# Editing a minibinder against a MaoC dehydratase-like protein

The target is a MaoC dehydratase-like protein from Actinomycetospora.

Target sequence: MIDRSVVGRETASEVVTVERSRVRLFAQLLGYPRDGVHRDLAAARAAGHPDLVVPPTYLAGLETETGAIYRTLDDVGVDLATVLNGEQHFTYHCTLHAGDEIVFTTRVADVYARGEGRLEFLVRETAVTRSGEPVAELRNTVVVVNAEVSA

Starting binder sequence: MIVFTAERVRDEDGREVPALFVLRQFGDFAQVAVEFRNGDPNEIRLRFAPVPASELPLDRESRKRLLKRLVKRLR

Predicted starting complex, target first:
């Protein structure tokens, strides 16, 4: 059982550059138009953007790549083999682009259990800033499956 | 999140949205993630459903059938 005393813990801030080729590949995989602002640099610039526009769900994978979730799970003693993704929620305040340097800062927002501890939920909230200004918030839930363990 | 393929599905409003097939990132679970929009263009949700590895569809038609069932449950 995850100790609720972890609620409020913050990770160290993680700085990430949004890479154009990664944005383009992700947008292609999701079926965005080839000539659209997510894949074609000329189209993005013609629409008034400095570079490719980041698809709204791209940040989930990018945040995962910082390693913050793995450090949190290790800190609370959760076996990765028992973990799956829960719901992810994205709130945007401005458009993000390839070439942006952004900062992720994540905290544990909540921990709770269901089914007498058979499922545990770790809710993470991430502030996303660019040059110190808020650009997005992420709220993601990690699910821990405790098959044969009762609370 | 490691996406290995995606399909387009219709949500309950008839809008086409991506449904993502996610590789086992943490454990033995494969998952499907579906985008939900809720009236605010600045707010997006991904909701996940587990997919047993033994039932993971390989062909496109099997993926579409699976997604029709999952989208109903995720709504």
């Amino acid at each position: 059982m995850i100790d609720r005393s972890v609620v409020g813990r913050e990770t160290a801030s993680e700085v990430v550059t949004v890479e154009r080729s990664r944005v383009r590949l992700f947008a292609q995989l999701l079926g965005y138009p080839r000539d659209g602002v997510h894949r074609d640099l000329a189209a993005a610039r013609a629409a008034g953007h400095p570079d490719l526009v980041v698809p709204p769900t791209y940040l989930a994978g990018l945040e995962t790549e910082t390693g913050a979730i793995y450090r949190t799970l290790d800190d609370v003693g959760v076996d990765l083999a028992t973990v799956l993704n829960g719901e992810q929620h994205f709130t945007y305040h401005c458009t993000l682009h390839a070439g942006d340097e952004i900062v992720f800062t994540t905290r544990v927002a909540d921990v709770y259990a269901r089914g007498e501890g058979r499922l545990e939920f770790l809710v993470r909230e991430t502030a996303v800033t660019r040059s110190g200004e808020p650009v997005a918030e992420l709220r993601n839930t990690v699910v821990v499956v405790n098959a044969e363990v009762s609370a | 999140m490691i996406v290995f393929t995606a399909e387009r599905v219709r949500d309950e409003d008839g809008r086409e949205v991506p449904a993502l097939f996610v590789l086992r990132q943490f454990g033995d679970f494969a998952q499907v993630a579906v985008e939900f929009r809720n009236g605010d263009p600045n707010e997006i949700r991904l909701r996940f459903a587990p997919v047993p590895a033994s039932e993971l569809p390989l062909d496109r038609e099997s993926r579409k059938r699976l997604l029709k069932r999952l989208v109903k449950r995720l709504r």

Nothing here was measured: every structure and every effect on binding is a computed prediction.

## Trial 1: P18I and F26R

The P18I/F26R variant is expected to bind on par with the starting design, which remains the parent sequence. Binder Pro18 has no lasting contact, and Ile18 only grazes target Leu30 and Tyr32. In a binder loop, Phe26 rests against target Leu84, whereas Arg26 just brushes target Ala81. These small changes may offset each other.

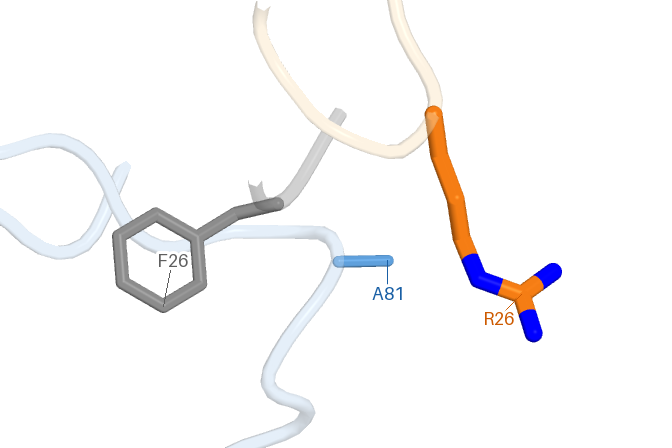
F26R near target Ala81, with the old binder overlaid on the new pose, the old side chain gray, the new one orange and the target residue blue. Each close-up shows one of several predicted models, with close polar atoms joined by dashes; only those that persist from model to model count as bonds in the text.

## Trial 2: R8I and V22Y

Put simply, R8I and V22Y leave predicted binding about as before, so the parent sequence stays. Binder Arg8 donates a hydrogen bond to the backbone of target Leu30, which isoleucine's side chain cannot do. Binder Tyr22 makes a faint new contact with target Asn85.

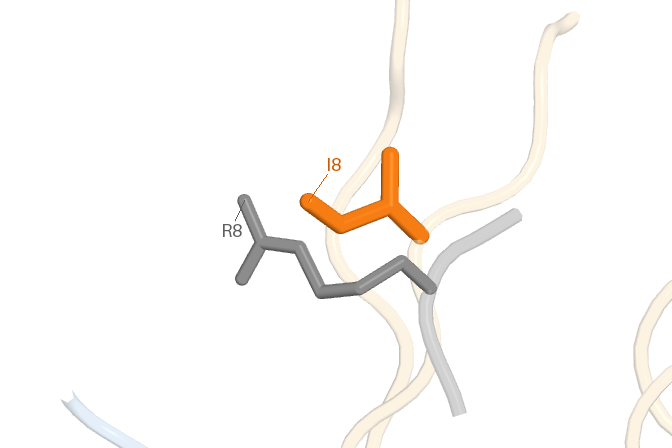
R8I, with the old binder overlaid on the new pose and no target residue near enough to draw.

## Trial 3: P18I and L20M

Model output for P18I with L20M: improved binding to the target. On the binder's second strand, Ile18 now nestles against target Leu30 and Tyr32, while Met20 keeps leucine's contact with Leu30. Elsewhere, binder Phe48 gains a backbone hydrogen bond with target Gly86. Fuller cover of the nonpolar patch around Leu30 may explain the gain, though P18I brought none alongside F26R. Both edits enter the parent sequence.

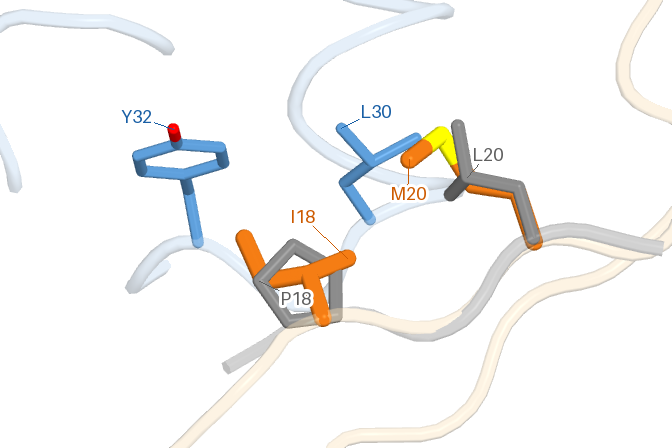
P18I and L20M with target Leu30 and Tyr32.

## Trial 4: E35N and F48R

The E35N/F48R variant is predicted to bind much more weakly than the parent sequence and is dropped. In the parent, binder Glu35 touches target Thr57, and binder Phe48 lies along target Asn85, Gly86 and Glu87. The variant cannot be placed reliably, so no new contacts are available to explain the loss.

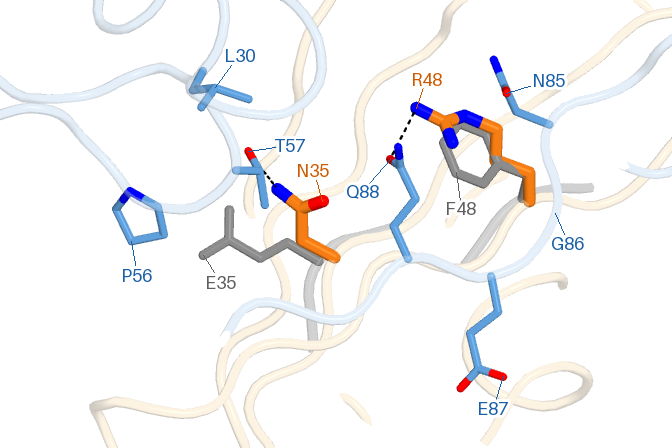
F48R and E35N with target Thr57, Asn85, Gly86, Glu87 and Gln88.

## Trial 5: F26R and Q31E

F26R and Q31E make the modelled binder stick more tightly, and both join the parent sequence. Binder Phe26, which by now sits among target Ile69, Tyr70, Leu73, Leu80 and Val83, gives way to an arginine against target Ala81. On the binder's third strand, Glu31 keeps glutamine's hydrogen bond to the backbone of target Asn85 and adds one to its side chain, while binder Gln25 loses its own. Binder Arg24 also bonds to the backbone of target Val83. This rearranged polar network may help, but neither edit is tested alone.

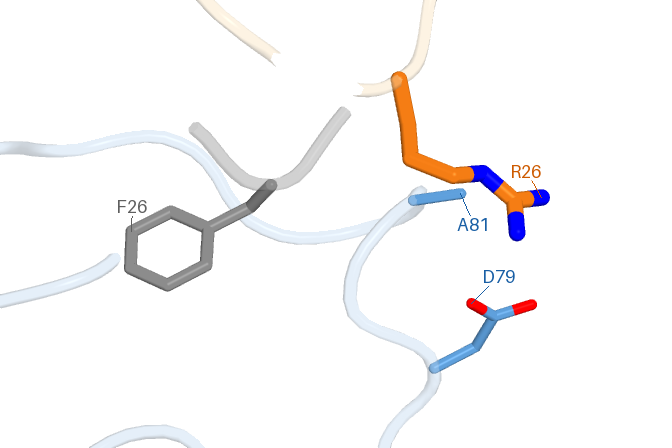
F26R with target Asp79 and Ala81, the old binder overlaid on the new pose.

## Trial 6: R8F and L46H

Model output for R8F with L46H: severely impaired binding, so neither is kept. Binder Phe8 loses arginine's hold on target Leu30 and Gly31. On the binder's fourth strand, Leu46 fits against target Thr57, Gln88 and Phe90. His46 keeps the backbone bond to Gln88 but not the packing there, perhaps because a polar ring fits this site poorly.

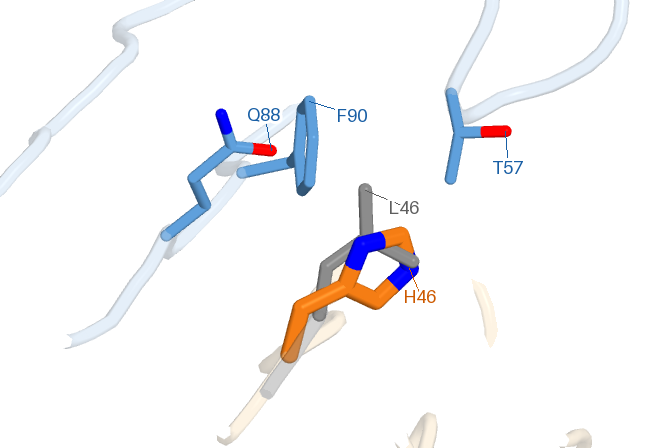
L46H with target Thr57, Gln88 and Phe90.

## Trial 7: I18V and F48K

The I18V/F48K variant is expected to bind far more weakly and is set aside. The shorter binder Val18 reaches target Leu30 but no longer Tyr32. Binder Phe48 spans target Asn85 through Gln88, whereas Lys48 covers only Asn85 and Gly86. A flexible, charged chain is probably a poor substitute for a broad ring.

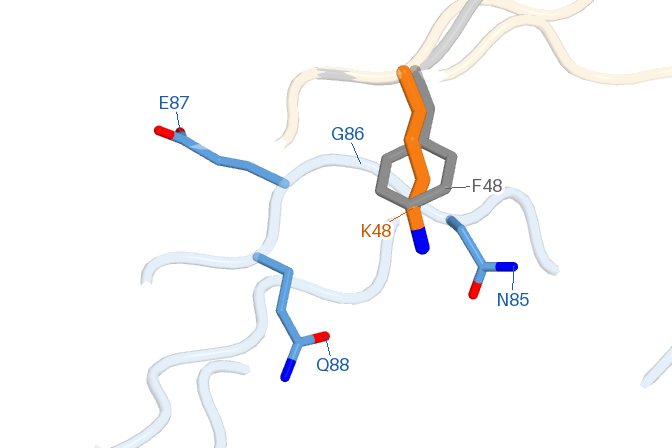
F48K with target Asn85 through Gln88.

## Trial 8: N42K and F48I

Put simply, N42K and F48I loosen the predicted grip, and the parent sequence stands. In a binder loop, Lys42 preserves asparagine's packing and backbone bond with target Tyr92. Binder Ile48 still bonds to target Gly86, but its packing shrinks to Asn85, suggesting that nonpolar character alone cannot replace the ring.

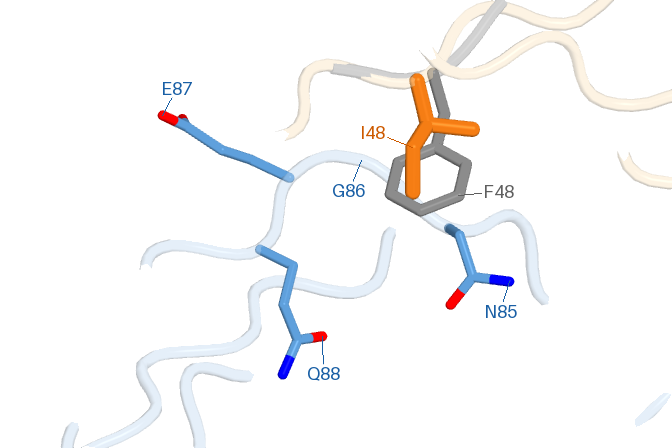
F48I beside target Asn85 through Gln88.

## Trial 9: A6G and I44V

Model output for A6G with I44V: impaired binding, and both are discarded. Binder Gly6 trades alanine's contact with target Leu30 for a backbone bond to target Leu29. Binder Ile44 meets target Pro56, Phe90 and Tyr92, while valine, one carbon smaller, misses Tyr92. Each edit removes nonpolar contact, a plausible source of the loss.

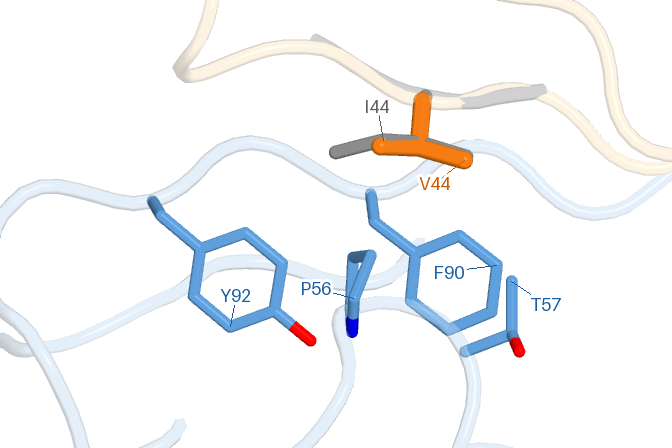
I44V with target Pro56, Thr57, Phe90 and Tyr92.

## Trial 10: R8N and I44Y

The R8N/I44Y variant is predicted to bind much more weakly and goes no further. Binder Asn8 loses arginine's contacts, while Tyr44 keeps isoleucine's partners. Binder Ala6, Ile18 and Met20 all come away from target Leu30. The bulkier tyrosine may shift the binder, or the missing arginine may release that side.

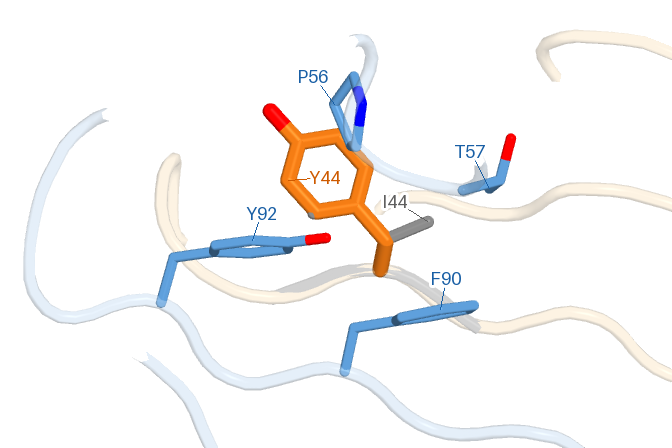
I44Y among target Pro56, Thr57, Phe90 and Tyr92.

## Trial 11: R8W and E31P

R8W and E31P make the modelled binder stick far less tightly, so neither stays. Binder Trp8 retains a hydrogen bond to the backbone of target Leu30 and leans on Tyr32 instead of Gly31. Binder Pro31 loses all of glutamate's contacts with target Asn85. Lacking a backbone amide hydrogen, proline may also distort the strand.

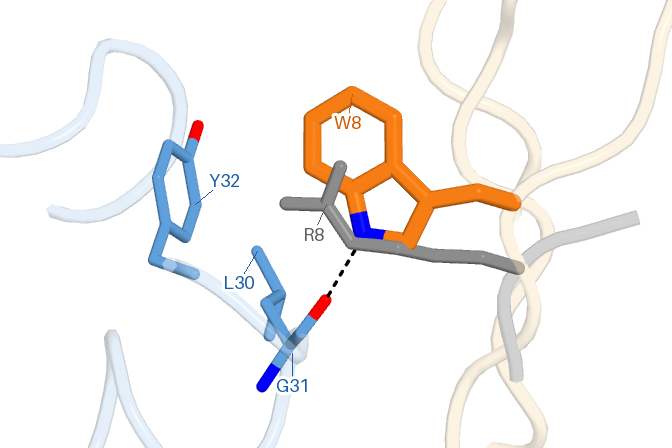
R8W with target Leu30, Gly31 and Tyr32.

## Trial 12: R8K and L46I

Model output for R8K with L46I: impaired binding, leaving the parent sequence unchanged. Binder Lys8 keeps the positive charge but only skims target Leu30 and Gly31, without arginine's hydrogen bond. Binder Ile46 branches closer to the backbone than leucine and stops packing against target Gln88. Shape seems to matter even when chemistry is conserved.

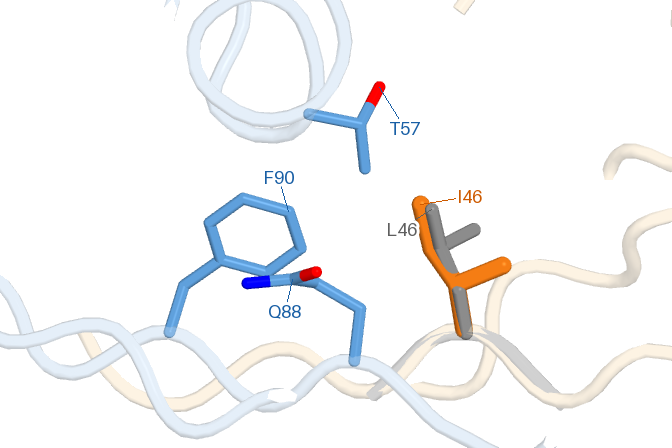
L46I beside target Thr57, Gln88 and Phe90.

## Trial 13: I44N and F48L

The I44N/F48L variant is expected to bind far more weakly and is rejected. No trustworthy arrangement of the complex emerges, so any explanation is tentative. Binder Asn44 would bring a polar amide to target Pro56, Phe90 and Tyr92, while binder Leu48 removes the ring covering the other end of that target strand.

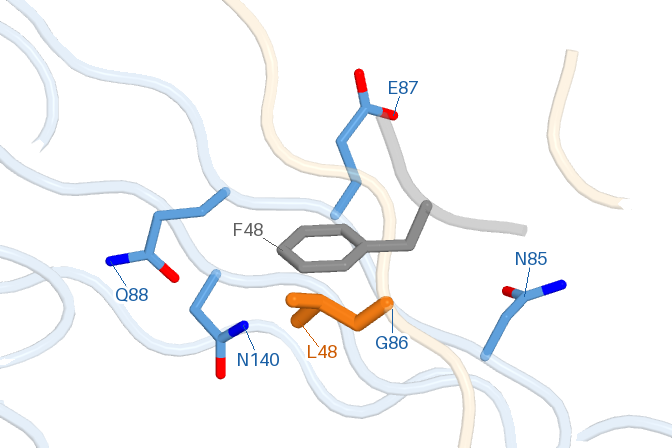
F48L with target Asn85 through Gln88 and Asn140.

## Trial 14: A6V and L46R

Put simply, A6V and L46R weaken predicted binding, and neither carries forward. Binder Val6 touches target Leu30 as alanine does, but binder Ile18 loses that contact. Binder Arg46 adds hydrogen bonds to target Thr57 and Gln88 while giving up leucine's packing against Phe90. The extra polar bonds apparently do not repay the lost nonpolar contacts.

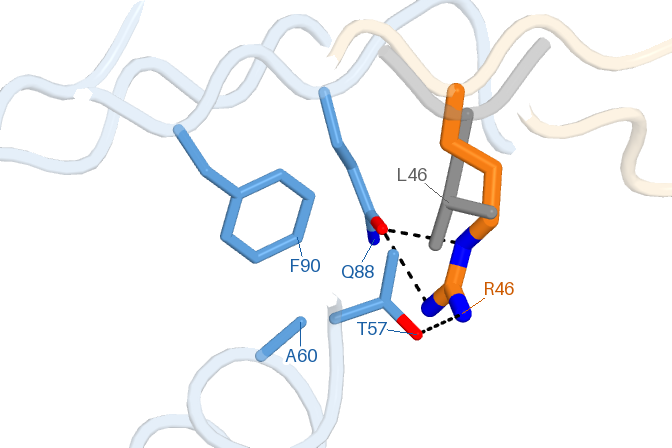
L46R with target Thr57, Ala60, Gln88 and Phe90.

## Trial 15: E35D and F48M

Model output for E35D with F48M: greatly impaired binding, so the parent sequence holds. Binder Asp35, like glutamate, touches target Thr57. Binder Met48 keeps the backbone bond to target Gly86 but packs against Asn85 alone. Losing the ring is again a likely cost, though the shorter acid may contribute.

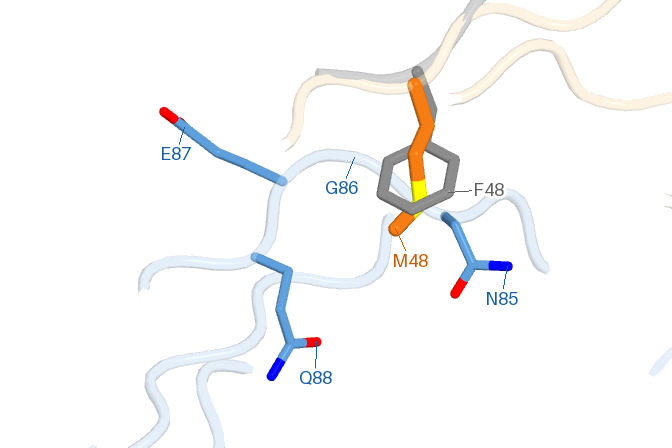
F48M alongside target Asn85 through Gln88.

## Trial 16: V3F and R26M

The V3F/R26M variant is predicted to bind more weakly and is not retained. Binder Val3 lightly brushes target Phe26, Leu29 and Leu30, whereas Phe3 finds no consistent partner. Binder Met26 contacts target Leu84 instead of Ala81, and binder Phe29 loses Leu84, so the new contact may merely displace an old one.

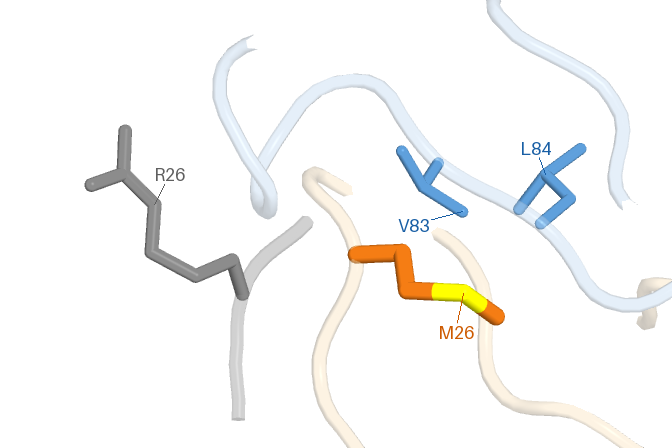
R26M with target Val83 and Leu84, the old binder overlaid on the new pose.

## Trial 17: I18M and L46Y

With I18M and L46Y, the modelled binder sticks about as before, and the parent sequence is kept. Binder Met18 only grazes target Leu30 and misses Tyr32. Binder Tyr46 retains target Thr57, Phe90 and the backbone bond to Gln88. It loses the packing against Gln88, as His46 and Ile46 do, so that loss alone is unlikely to explain those earlier results.

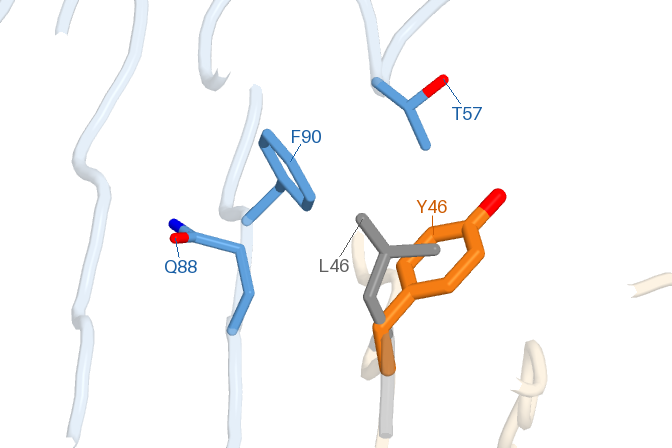
L46Y with target Thr57, Gln88 and Phe90.

## Trial 18: R8I and R26Y

Model output for R8I with R26Y: impaired binding, and both are dropped. Binder Ile8 gives up target Leu30 and Gly31, and binder Tyr26 settles on target Leu80 rather than Ala81. Binder Arg47 also loses its salt bridge to target Glu87. R8I was tolerated in trial 2, which hints at the loop edit, but the backgrounds differ.

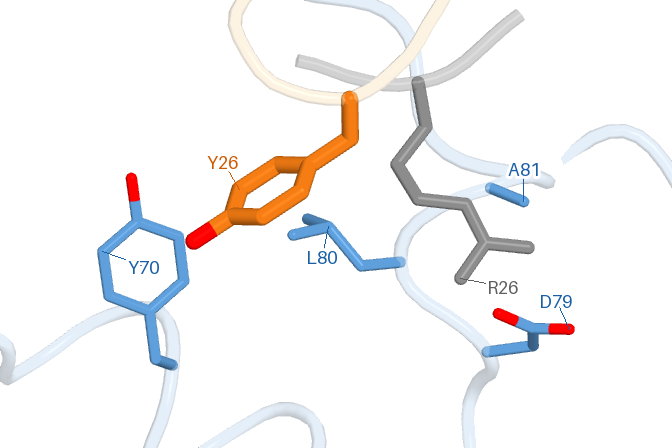
R26Y with target Tyr70, Asp79, Leu80 and Ala81.

## Trial 19: E35D and E43M

The E35D/E43M variant is expected to bind more weakly and is not adopted. Binder Asp35 still meets target Thr57. Binder Glu43 hydrogen-bonds to target His89 and Thr91, whereas nonpolar Met43 only skims Phe90 and Thr91. The salt bridge from binder Arg45 to target Glu87 also disappears, so lost polar contacts are a plausible cause.

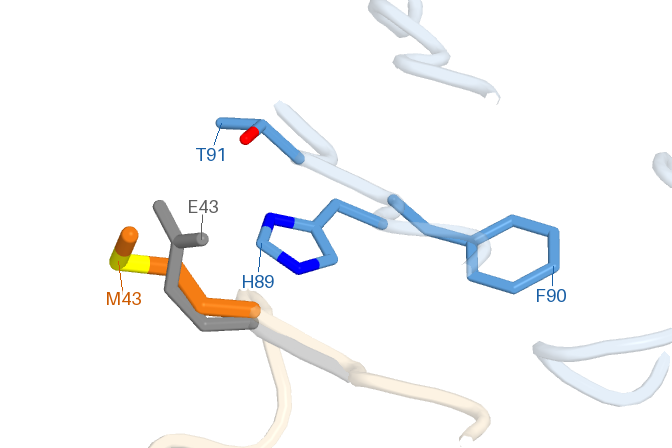
E43M with target His89, Phe90 and Thr91.

## What this target wants from a binder

The best design overall comes from trial 5. It carries P18I, L20M, F26R and Q31E and is predicted to bind better than the starting design, with a confidently modelled interface.

Final binder sequence: MIVFTAERVRDEDGREVIAMFVLRQRGDFAEVAVEFRNGDPNEIRLRFAPVPASELPLDRESRKRLLKRLVKRLR

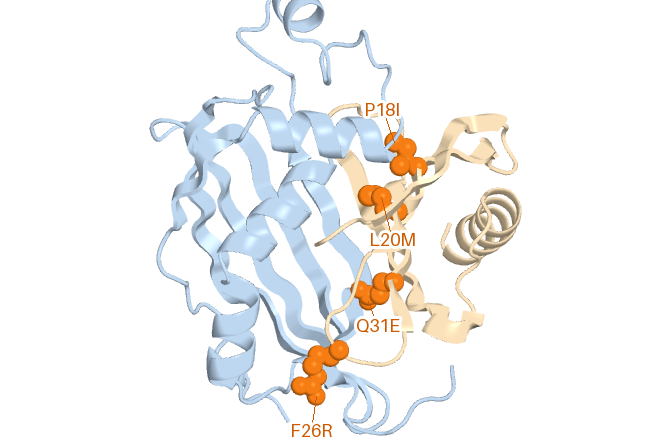
The final complex, with the target pale blue, the binder pale orange and side chains that differ from the start as orange spheres.

The predictions favor a binder that pairs along the target's strand, with backbone hydrogen bonds from binder Asn42, Ile44, Leu46 and Phe48 to target Tyr92, Phe90, Gln88 and Gly86, respectively. They prefer a medium-sized nonpolar side chain at binder position 44, leucine or possibly tyrosine at 46, and the phenylalanine ring at 48. Between these, binder Glu43 bonds to target His89 and Thr91, while binder Arg45 and Arg47 complement the charge of target Glu87.

On the flanks, they favor nonpolar cover of target Leu30 and Tyr32 by binder Ala6, Ile18 and Met20, a hydrogen-bonding binder Glu31 facing target Asn85, and arginine at binder position 26.

They disfavor variants that replace binder Phe48 or Ile44, shorten Glu35, put proline at 31, or put histidine, isoleucine or arginine at 46. Because every trial pairs two edits, each single-position preference remains an inference.